Biochemist: The target is a tautomerase family protein from bacteria.
Target sequence: MPLVRIDIRKHADPLFARKIGEVVYRAMRTTIGVPDKDNFQILNEHDGGHFVYDPSYLDIARTDGLVYLQITLNEGRTLDQKKALYLAIADGLHAELAIRREDVFISLVEVKKENWSFGNGLAQYAN
Starting nanobody, numbered straight along its chain: QVQLQESGGGLVQAGGSLRLSCAASRSIFKPKGINWYRQPPGMQRELVATILRTFLELYADSVKGRFTISRDRARNTVYLQMNSLKPEDTGVYYCNALKHKPEGLDTIEYWGQGTQVTVSS

Co-folded model of the target and the binder:
């Protein structure tokens, strides 16, 4: 069960953020075992005054085309699975949307299953 | 020079079907996304459907379940199958291809000239 936040600058393609989300979902399905019908995403577009990045942190050149991805997921994936996820996202976004691999910024937030409430005020994963 | 050519429009009775085609005059690009728009009489263009290169189809709520977008990569052609047509589907239908730039936030847009669809009650 992942929750994905996607933050980009406003793009001339009005569907760009949605297209990013579909590539990310496909990558999660192929690398970390996310099933069908398990896709939760928040898509945001920002003007230039509300989108800040360092153009060269760790000697990686970034542009206004930067894509911030924050993925909240349950604990338990291995480091190798996480590395495969990062690569699949960067390669997929490049292949499908012409996004520079340098502009793909990913942060994972691992949580215990008890830290989810999917509705009704219940902890569906903690019984 | 890339030109997009729509075809398959016409007059049809409500409940009928049409299939629109969007062909590129040259195979000079692998389009990342192909969109169908429509312009109803006296109104602004609105998105109808989009297809990503390999796996994603998105539809406007007003056409979900009635319209299907598909792609023939060998012929560099995108189709819009329109079933259960309604009078409110009347308008000029345009195909549009986007080529996203590697840097920045702009895209290069290619538009067809449009094909008329008229749905009589």
């Amino acid at each position: 069960m992942p929750l994905v936040r996607i933050d980009i600058r406003k793009h001339a393609d009005p569907l760009f953020a949605r297209k990013i989300g579909e590539v990310v979902y496909r990558a999660m399905r192929t690398t970390i075992g996310v099933p069908d019908k398990d896709n939760f995403q928040i898509l945001n577009e920002h003007d230039g005054g509300h989108f800040v990045y360092d153009p060269s942190y760790l000697d990686i050149a970034r542009t206004d085309g930067l894509v911030y991805l924050q993925i909240t997921l349950n604990e338990g994936r291995t480091l190798d699975q996480k590395k495969a996820l990062y690569l699949a996202i960067a390669d997929g976004l490049h292949a499908e949307l012409a996004i520079r691999r340098e502009d793909v910024f990913i942060s994972l937030v691992e949580v215990k299953k008890e830290n989810w409430s999917f509705g009704n005020g219940l902890a569906q994963y903690a019984n | 020079q890339v030109q997009l050519q729509e075809s398959g429009g016409g007059l049809v009775q409500a409940g009928g079907s049409l299939r629109l085609s969007c062909a590129a005059s040259r195979s000079i690009f692998k389009p990342k996304g192909i969109n169908w728009y429509r312009q109803p009489p006296g109104m602004q263009r609105e998105l109808v459907a989009t297809i990503l290169r390999t796996f994603l189809e998105l539809y406007a709520d007003s056409v979900k379940g009635r319209f299907t977008i598909s792609r023939d990569r060998a012929r560099n052609t995108v189709y819009l199958q329109m079933n259960s047509l309604k009078p409110e589907d009347t308008g000029v239908y345009y195909c549009n291809a986007l080529k996203h730039k590697p840097e920045g936030l702009d895209t290069i847009e290619y538009w067809g000239q449009g094909t008329q669809v008229t749905v009589s009650s």
Every structure here is modelled, and every verdict on binding comes from a computed judgement of the interface, not from a measurement.

Biochemist: Trial 1 changes phenylalanine 55 to glycine, in the nanobody's CDR2. Is the variant predicted to bind less well than the parent?

Structural biologist: Yes, less well, so the parent stays. In the parent, Phe55 lies against the target's Glu22, Val23, Arg26 and Glu96. The variant gets no reliable modelled pose, so its own contacts are unknown. Glycine has no side chain to replace the ring, which probably accounts for the loss.

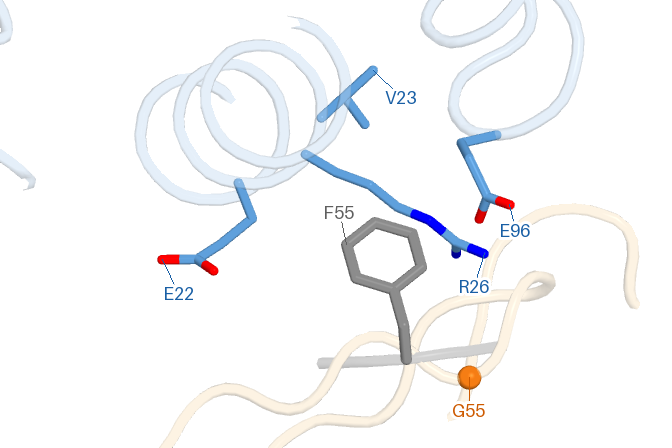
Phenylalanine 55 to glycine, with the old side chain gray, the new residue orange and the target's Glu22, Val23, Arg26 and Glu96 blue. The close-ups each come from a single predicted structure, whose polar contacts are dashed; a bond that most other predictions lack is treated as absent in the text.

Biochemist: Trial 2 combines threonine 50 to glutamate and leucine 58 to glutamine in CDR2 with glutamate 103 to glutamine and leucine 105 to tryptophan in CDR3. Which is predicted to bind more tightly, variant or parent?

Structural biologist: The parent, by a wide margin, and it is kept. Its Thr50 and Leu58 both touch the target's Leu15, and Leu58 also reaches Arg18. Leu105 covers Arg9, His11 and Asp64 and pairs backbone to backbone with Ala12, while Glu103 only grazes Arg100. The variant's pose can't be trusted. Placing a charge and a polar amide near greasy Leu15 is a likely cost, but four mutations came together and none can be blamed alone.

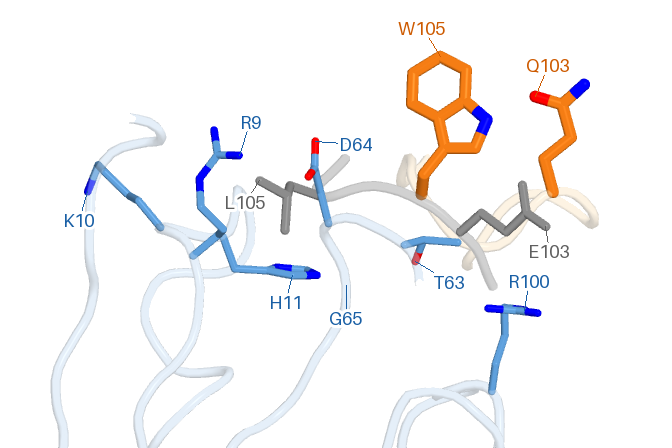
Leucine 105 to tryptophan and glutamate 103 to glutamine, laid onto the earlier design's pose, near the target's Arg9, Lys10, His11, Thr63, Asp64, Gly65 and Arg100.

Biochemist: Trial 3 pairs threonine 50 to serine in CDR2 with leucine 98 to lysine in CDR3. Is complex formation predicted to be favoured or disfavoured?

Structural biologist: Disfavoured, and the parent remains. Thr50 sits on the target's Leu15, and Leu98 on its Asp13. No dependable pose shows what replaces those contacts. Lysine carries the opposite charge to Asp13, so simple attraction would have suggested a gain; the contacts don't explain the result.

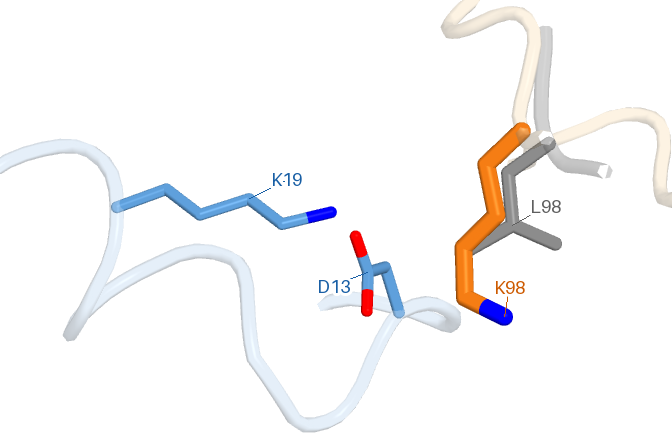
Leucine 98 to lysine, near the target's Asp13 and Lys19.

Biochemist: Trial 4 has glycine 33 to glutamine in CDR1, threonine 50 to isoleucine and arginine 53 to lysine in CDR2, and aspartate 106 to lysine in CDR3. Stronger binder, weaker binder or no change?

Structural biologist: Weaker binder, with a large predicted drop, so the parent holds. Its Arg53 does the most of these four: a side-chain hydrogen bond to the backbone of the target's Ala95 and a salt bridge with Glu96. Thr50 touches Leu15, Asp106 grazes His11 and Ala12, and Gly33 has no steady contact. Lysine keeps the positive charge at 53 and isoleucine is greasy enough for Leu15, so, without a trustworthy pose, the cause stays open.

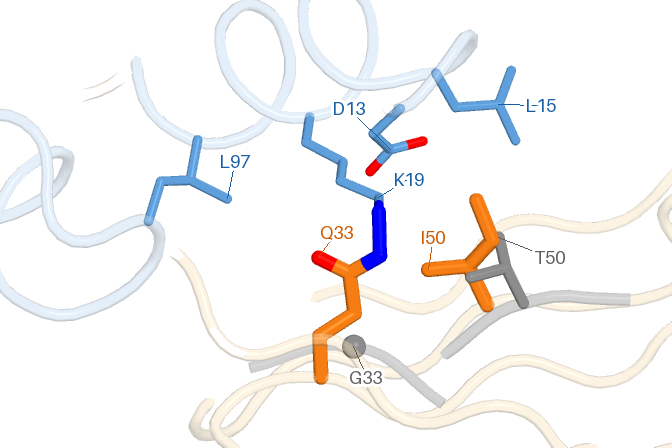
Threonine 50 to isoleucine and glycine 33 to glutamine, near the target's Asp13, Leu15, Lys19 and Leu97.

Biochemist: Trial 5 brings leucine 56 to valine in CDR2 and leucine 105 to phenylalanine in CDR3. True or false: the variant is predicted to outperform the parent?

Structural biologist: False; it is predicted to fall far short, and the parent carries on. Leu56 lies on the target's Lys19 and Glu22, and Leu105 on Arg9, His11 and Asp64. Valine is shorter than leucine and may reach less of that first surface. The model settles on no firm pose, so the two mutations can't be separated.

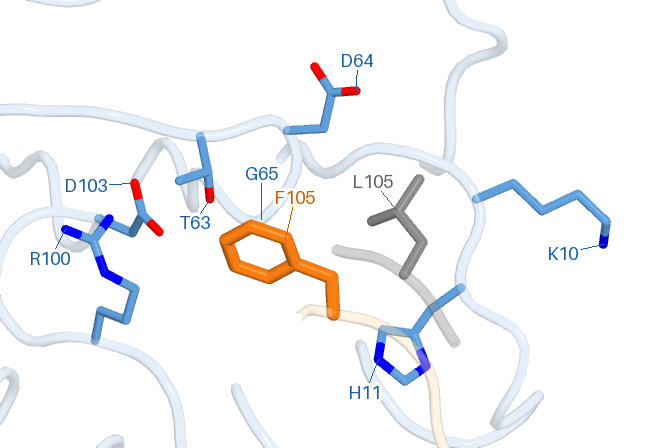
Leucine 105 to phenylalanine, laid onto the earlier design's pose, near the target's Lys10, His11, Thr63, Asp64, Gly65, Arg100 and Asp103.

Biochemist: Trial 6 joins lysine 32 to threonine in CDR1 with threonine 54 to leucine in CDR2. Is the variant predicted to bind less well than the parent?

Structural biologist: No, it is predicted to bind better, and it becomes the new parent. Lys32 gives up a hydrogen bond to the backbone of the target's Ala95, and Thr32 rests on Leu97 instead. Residue 54, previously idle, now covers Ala95 and Glu96, with a backbone hydrogen bond to Glu96. There is a price: Arg53 loses its salt bridge with Glu96. The extra greasy surface of Leu54 plausibly helps, but the mutations were not tested apart.

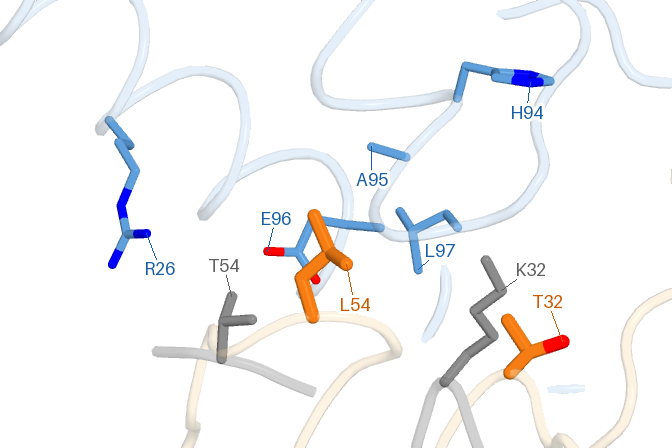
Lysine 32 to threonine and threonine 54 to leucine, near the target's Arg26, His94, Ala95, Glu96 and Leu97.

Biochemist: Trial 7 makes threonine 32 back to lysine in CDR1, plus leucine 52 to asparagine, leucine 54 to lysine and phenylalanine 55 to histidine in CDR2. Which is predicted to bind more tightly?

Structural biologist: The parent, by far, so it stays. There, Leu52 spans the target's Lys19, Glu96 and Leu97, Leu54 holds Ala95 and Glu96, Phe55 touches Arg26, and Thr32 touches Leu97. The variant has no reliable pose. Polar asparagine is probably a poor substitute for leucine 52's greasy contact, though the other three mutations share the suspicion.

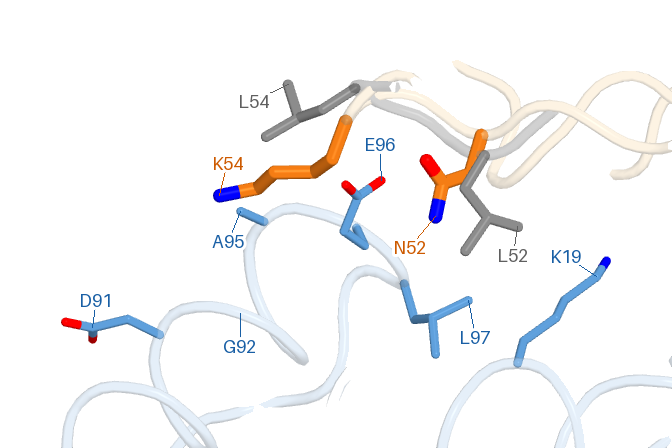
Leucine 52 to asparagine and leucine 54 to lysine, laid onto the earlier design's pose, near the target's Lys19, Asp91, Gly92, Ala95, Glu96 and Leu97.

Biochemist: Trial 8 takes leucine 54 and phenylalanine 55 to asparagine in CDR2, and leucine 105 to phenylalanine and threonine 107 to glutamate in CDR3. Is complex formation predicted to be favoured or disfavoured?

Structural biologist: Strongly disfavoured; the parent is unchanged. The mutations disturb two regions at once: Leu54 and Phe55 by the target's Ala95, Glu96 and Arg26, and Leu105 and Thr107 by the loop around His11 and Ala12. Glutamate 107 would bring a charge to a spot where threonine simply rests on Ala12, a plausible cost. With no firm pose, that is as far as the inference goes.

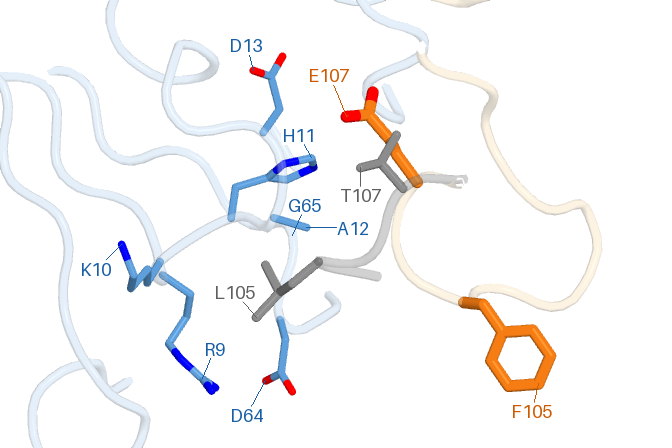
Leucine 105 to phenylalanine and threonine 107 to glutamate, laid onto the earlier design's pose, near the target's Arg9, Lys10, His11, Ala12, Asp13, Asp64 and Gly65.

Biochemist: Trial 9 is a single mutation in CDR3, histidine 100 to tyrosine. Stronger binder, weaker binder or no change?

Structural biologist: Stronger binder, by prediction, and the new parent. His100 already touches the target's His11, Asp13 and Phe16 and hydrogen-bonds to Asp13. Tyr100 keeps all of that, adds contact with Leu97 and gains a hydrogen bond to Lys19. Arg53 loses its hydrogen bonds to the backbones of His94 and Ala95, yet the balance is still favourable. A larger ring that keeps a polar group likely explains it, and here the credit belongs to one mutation.

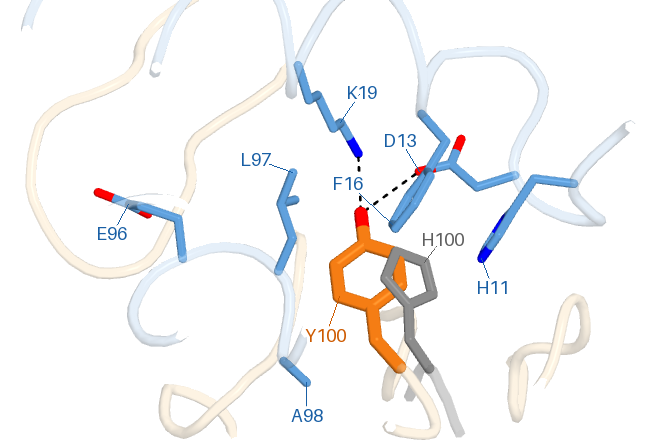
Histidine 100 to tyrosine, near the target's His11, Asp13, Phe16, Lys19, Glu96, Leu97 and Ala98.

Biochemist: Trial 10 has proline 31 to valine in CDR1, leucine 58 to serine in CDR2, and leucine 98 to valine and tyrosine 100 to arginine in CDR3. True or false: the variant is predicted to outperform the parent?

Structural biologist: False; it is predicted to do far worse, and the parent stays. Pro31 touches the target's Ala98, Leu58 touches Glu22, Leu98 touches Asp13, and Tyr100 has the broad set of contacts just described. Arginine loses the aromatic ring and would bring a like charge towards Lys19, a probable penalty. The pose is unreliable, and the other three mutations may contribute.

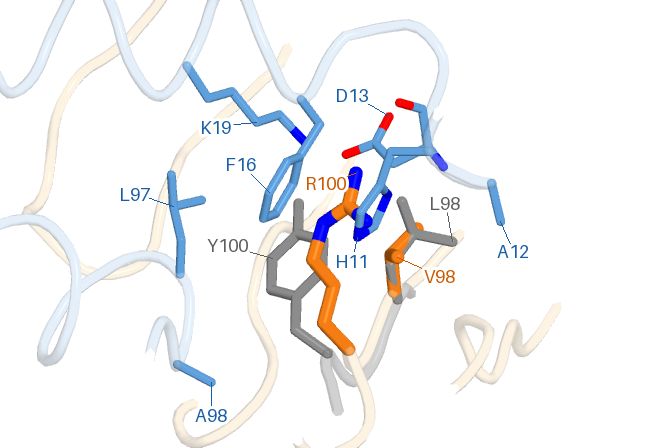
Tyrosine 100 to arginine and leucine 98 to valine, laid onto the earlier design's pose, near the target's His11, Ala12, Asp13, Phe16, Lys19, Leu97 and Ala98.

Biochemist: Trial 11 pairs leucine 54 to tyrosine in CDR2 with aspartate 106 to leucine in CDR3. Is the variant predicted to bind less well than the parent?

Structural biologist: Yes, less well, so the parent is retained. Yet Tyr54 keeps the backbone hydrogen bond to the target's Glu96 and touches Ala95 as well as Glu96. Leu106 loses only the slight brush that Asp106 had with His11 and Ala12. These contacts don't account for the drop.

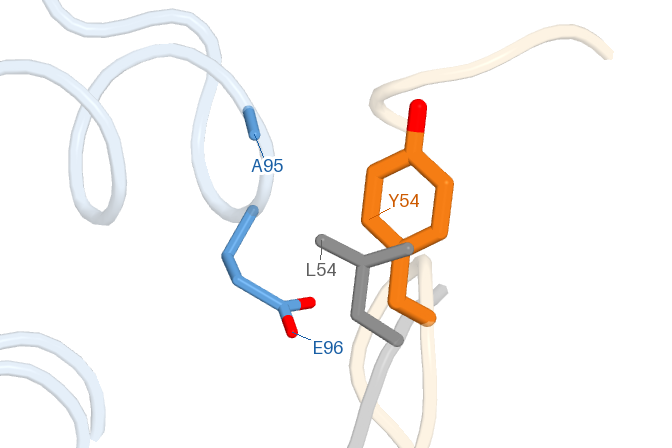
Leucine 54 to tyrosine, near the target's Ala95 and Glu96.

Biochemist: Trial 12 puts glutamate 57 to threonine in CDR2 together with glycine 104 to proline, leucine 105 to tyrosine and threonine 107 to valine in CDR3. Which is predicted to bind more tightly?

Structural biologist: The variant, which becomes the parent. Leu105's backbone pairing with the target's Ala12 is gone, but Tyr105 makes a side-chain hydrogen bond to the backbone of Arg9 and lies on Arg9, His11 and Gly65. Val107 settles on His11 and Ala12, where threonine only grazed. Residues 57 and 104 have no steady contact. Tyrosine's polar group, which leucine and phenylalanine lack, probably helps at 105, though the mutations arrived together.

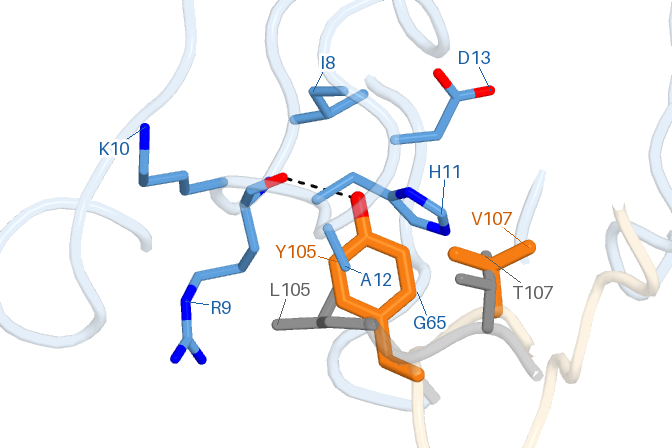
Leucine 105 to tyrosine and threonine 107 to valine, near the target's Ile8, Arg9, Lys10, His11, Ala12, Asp13 and Gly65.

Biochemist: Trial 13 changes glycine 33 to threonine in CDR1 and leucine 98 to methionine in CDR3. Is complex formation predicted to be favoured or disfavoured?

Structural biologist: Favoured, and this is the next parent. Met98 stays on the target's Asp13, as leucine did, and Thr33 merely grazes Lys19 and Glu96. Elsewhere, the nanobody's Asn35 gains a hydrogen bond to Lys19, while Arg53 loses its backbone pairing with Glu96. That new bond may contribute, but the direct contacts of the two mutations explain little.

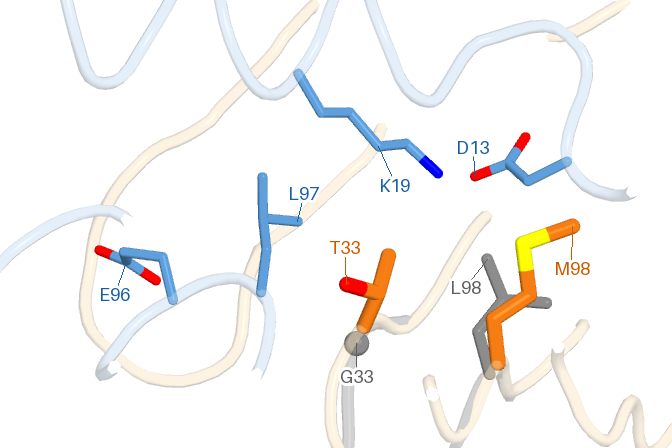
Leucine 98 to methionine and glycine 33 to threonine, near the target's Asp13, Lys19, Glu96 and Leu97.

Biochemist: Trial 14 alters four CDR2 residues: leucine 52 to glutamate, arginine 53 to valine, phenylalanine 55 to glutamine and leucine 56 to lysine. Stronger binder, weaker binder or no change?

Structural biologist: Weaker binder, by a large predicted margin; the parent holds. Glu52 finds a salt bridge with the target's Arg26 but sits close to like-charged Glu96, and it gives up leucine's contacts with Lys19 and Leu97. Lys56 sits near like-charged Arg26. Val53 loses arginine's side-chain hydrogen bond to the backbone of Ala95, and Gln55 loses the backbone hydrogen bond to Glu96. Misplaced charge is a likely part of the cost.

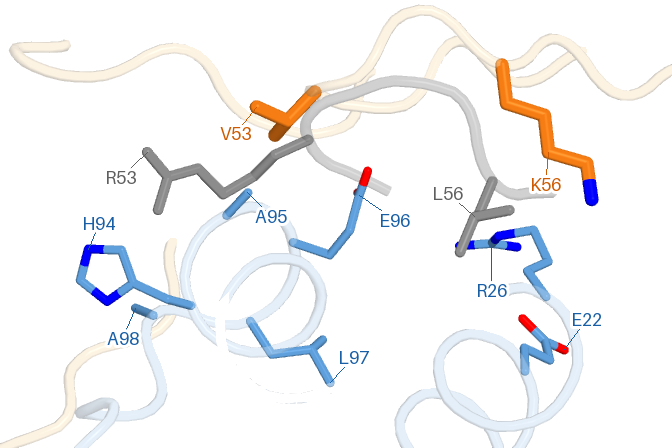
Arginine 53 to valine and leucine 56 to lysine, near the target's Glu22, Arg26, His94, Ala95, Glu96, Leu97 and Ala98.

Biochemist: Trial 15 has proline 31 to phenylalanine in CDR1, with leucine 52 to methionine, leucine 54 to alanine and phenylalanine 55 to glycine in CDR2. True or false: the variant is predicted to outperform the parent?

Structural biologist: True, and it takes over as parent. Met52 keeps leucine's contacts with the target's Lys19, Glu96 and Leu97 and adds Glu22. Ala54 keeps everything Leu54 had. Glycine 55, a loser in trial 1, is tolerated here: in this parent, Phe55 offers only a backbone hydrogen bond to Glu96, and glycine keeps it. Methionine's long, greasy side chain probably suits position 52, but the gain belongs to the set.

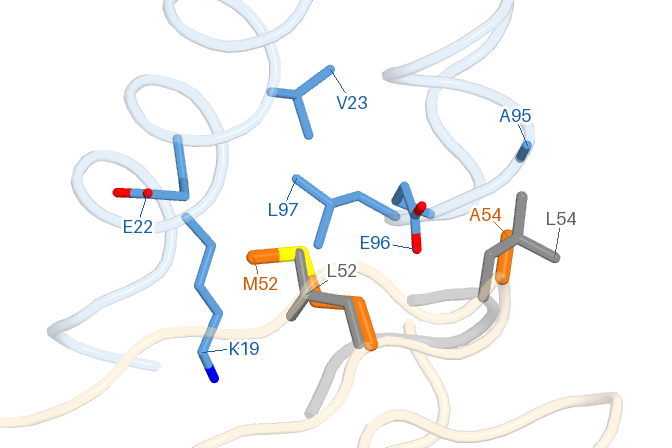
Leucine 52 to methionine and leucine 54 to alanine, near the target's Lys19, Glu22, Val23, Ala95, Glu96 and Leu97.

Biochemist: Trial 16 combines arginine 53 to histidine and alanine 54 to valine, both in CDR2. Is the variant predicted to bind less well than the parent?

Structural biologist: Yes, far less well, so the parent stays. Arg53 makes side-chain hydrogen bonds to the backbones of the target's His94 and Ala95 and covers Ala95, Glu96 and Ala98. His53 is left with a backbone hydrogen bond to Glu96. Val54 matches alanine's contacts, so the loss of arginine's longer reach is the likelier cause. Phe31 gains contact with His94, Ala95 and Ala98, but that doesn't rescue the variant.

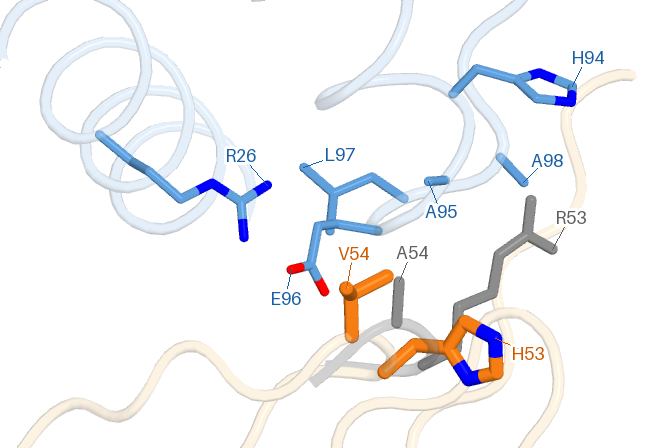
Arginine 53 to histidine and alanine 54 to valine, near the target's Arg26, His94, Ala95, Glu96, Leu97 and Ala98.

Biochemist: Trial 17 sets leucine 56 to histidine and threonine 57 to arginine in CDR2, and methionine 98 to lysine and tyrosine 105 to asparagine in CDR3. Which is predicted to bind more tightly?

Structural biologist: The parent, by a wide margin, and it remains. His56 keeps the target's Glu22 and Arg26 but loses Val23, Glu96 and a backbone hydrogen bond to Glu96. Asn105 only skims Lys10, His11 and Ala12, without tyrosine's hydrogen bond to the backbone of Arg9. Lys98 still touches Asp13, and Arg57 finds nothing steady. Asparagine's smaller, non-aromatic side chain is a plausible weakness, though not an isolated one.

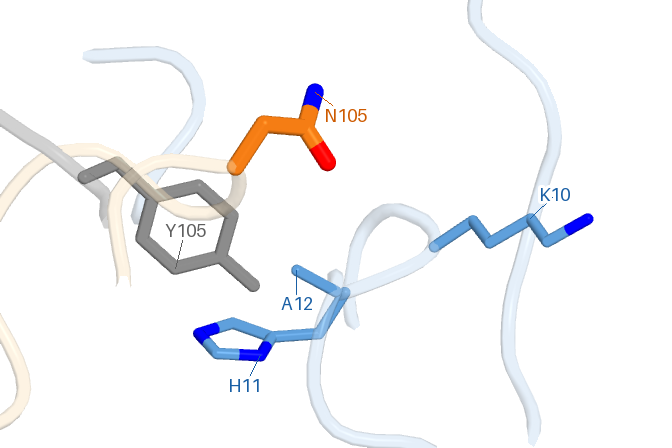
Tyrosine 105 to asparagine, with the old binder laid onto the new pose, near the target's Lys10, His11 and Ala12.

Biochemist: Trial 18 has alanine 54 to leucine in CDR2, with methionine 98 to arginine, tyrosine 100 to valine and proline 102 to aspartate in CDR3. Is complex formation predicted to be favoured or disfavoured?

Structural biologist: Strongly disfavoured; the parent is kept. Tyr100 has the most to lose: contacts with the target's His11, Asp13, Phe16 and Leu97, and hydrogen bonds to Asp13 and Lys19. Valine has neither a ring nor a polar group to replace them, a likely cost. Pro102 touches Arg100, where an aspartate might have seemed welcome by charge. No solid pose shows how the four mutations share the loss.

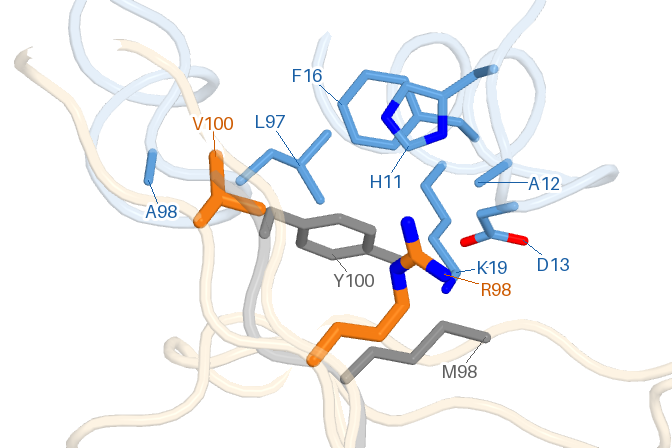
Tyrosine 100 to valine and methionine 98 to arginine, near the target's His11, Ala12, Asp13, Phe16, Lys19, Leu97 and Ala98.

Biochemist: Which design stands at the end?

Structural biologist: The one from trial 15, predicted to bind far better than the starting nanobody.
Final design: QVQLQESGGGLVQAGGSLRLSCAASRSIFKFTTINWYRQPPGMQRELVATIMRAGLTLYADSVKGRFTISRDRARNTVYLQMNSLKPEDTGVYYCNAMKYKPEPYDVIEYWGQGTQVTVSS

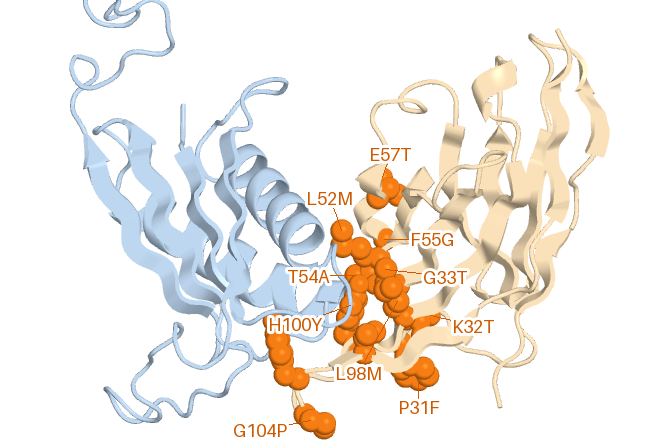
The whole final complex, with the target pale blue, the binder pale orange and the side chains that differ from the start shown as orange spheres.

Biochemist: So what does this target want from a binder?

Structural biologist: The predictions favor two anchored regions. In CDR3, position 100 wants tyrosine, an aromatic ring with a polar group, to meet the target's His11, Asp13, Phe16, Lys19 and Leu97. Its gain over histidine is the only one here isolated to a single mutation. Position 105 also favors tyrosine, by Arg9, His11 and Gly65; tryptophan, phenylalanine and asparagine all appear in losing sets. Valine suits 107 and methionine suits 98, while lysine or arginine at 98 appears only in losing sets, despite Asp13 nearby.

In CDR2, the predictions favor keeping arginine at 53 for the backbones of His94 and Ala95, since lysine, valine and histidine all come with large losses. Position 52 wants a long, greasy side chain, methionine or leucine, across Lys19, Glu96 and Leu97, and 56 is best left as leucine. Position 54 does well with small alanine, whose backbone holds Glu96. Position 55 depends on context: glycine hurts while phenylalanine's ring is in use, and is tolerated once it isn't.

What to avoid is charge or extra polarity at 52 and 56, and the loss of the tyrosines at 100 and 105. Most of these mutations were tried in groups, so apart from histidine 100 to tyrosine and the early phenylalanine 55 to glycine, each lesson is a leaning, not a proof.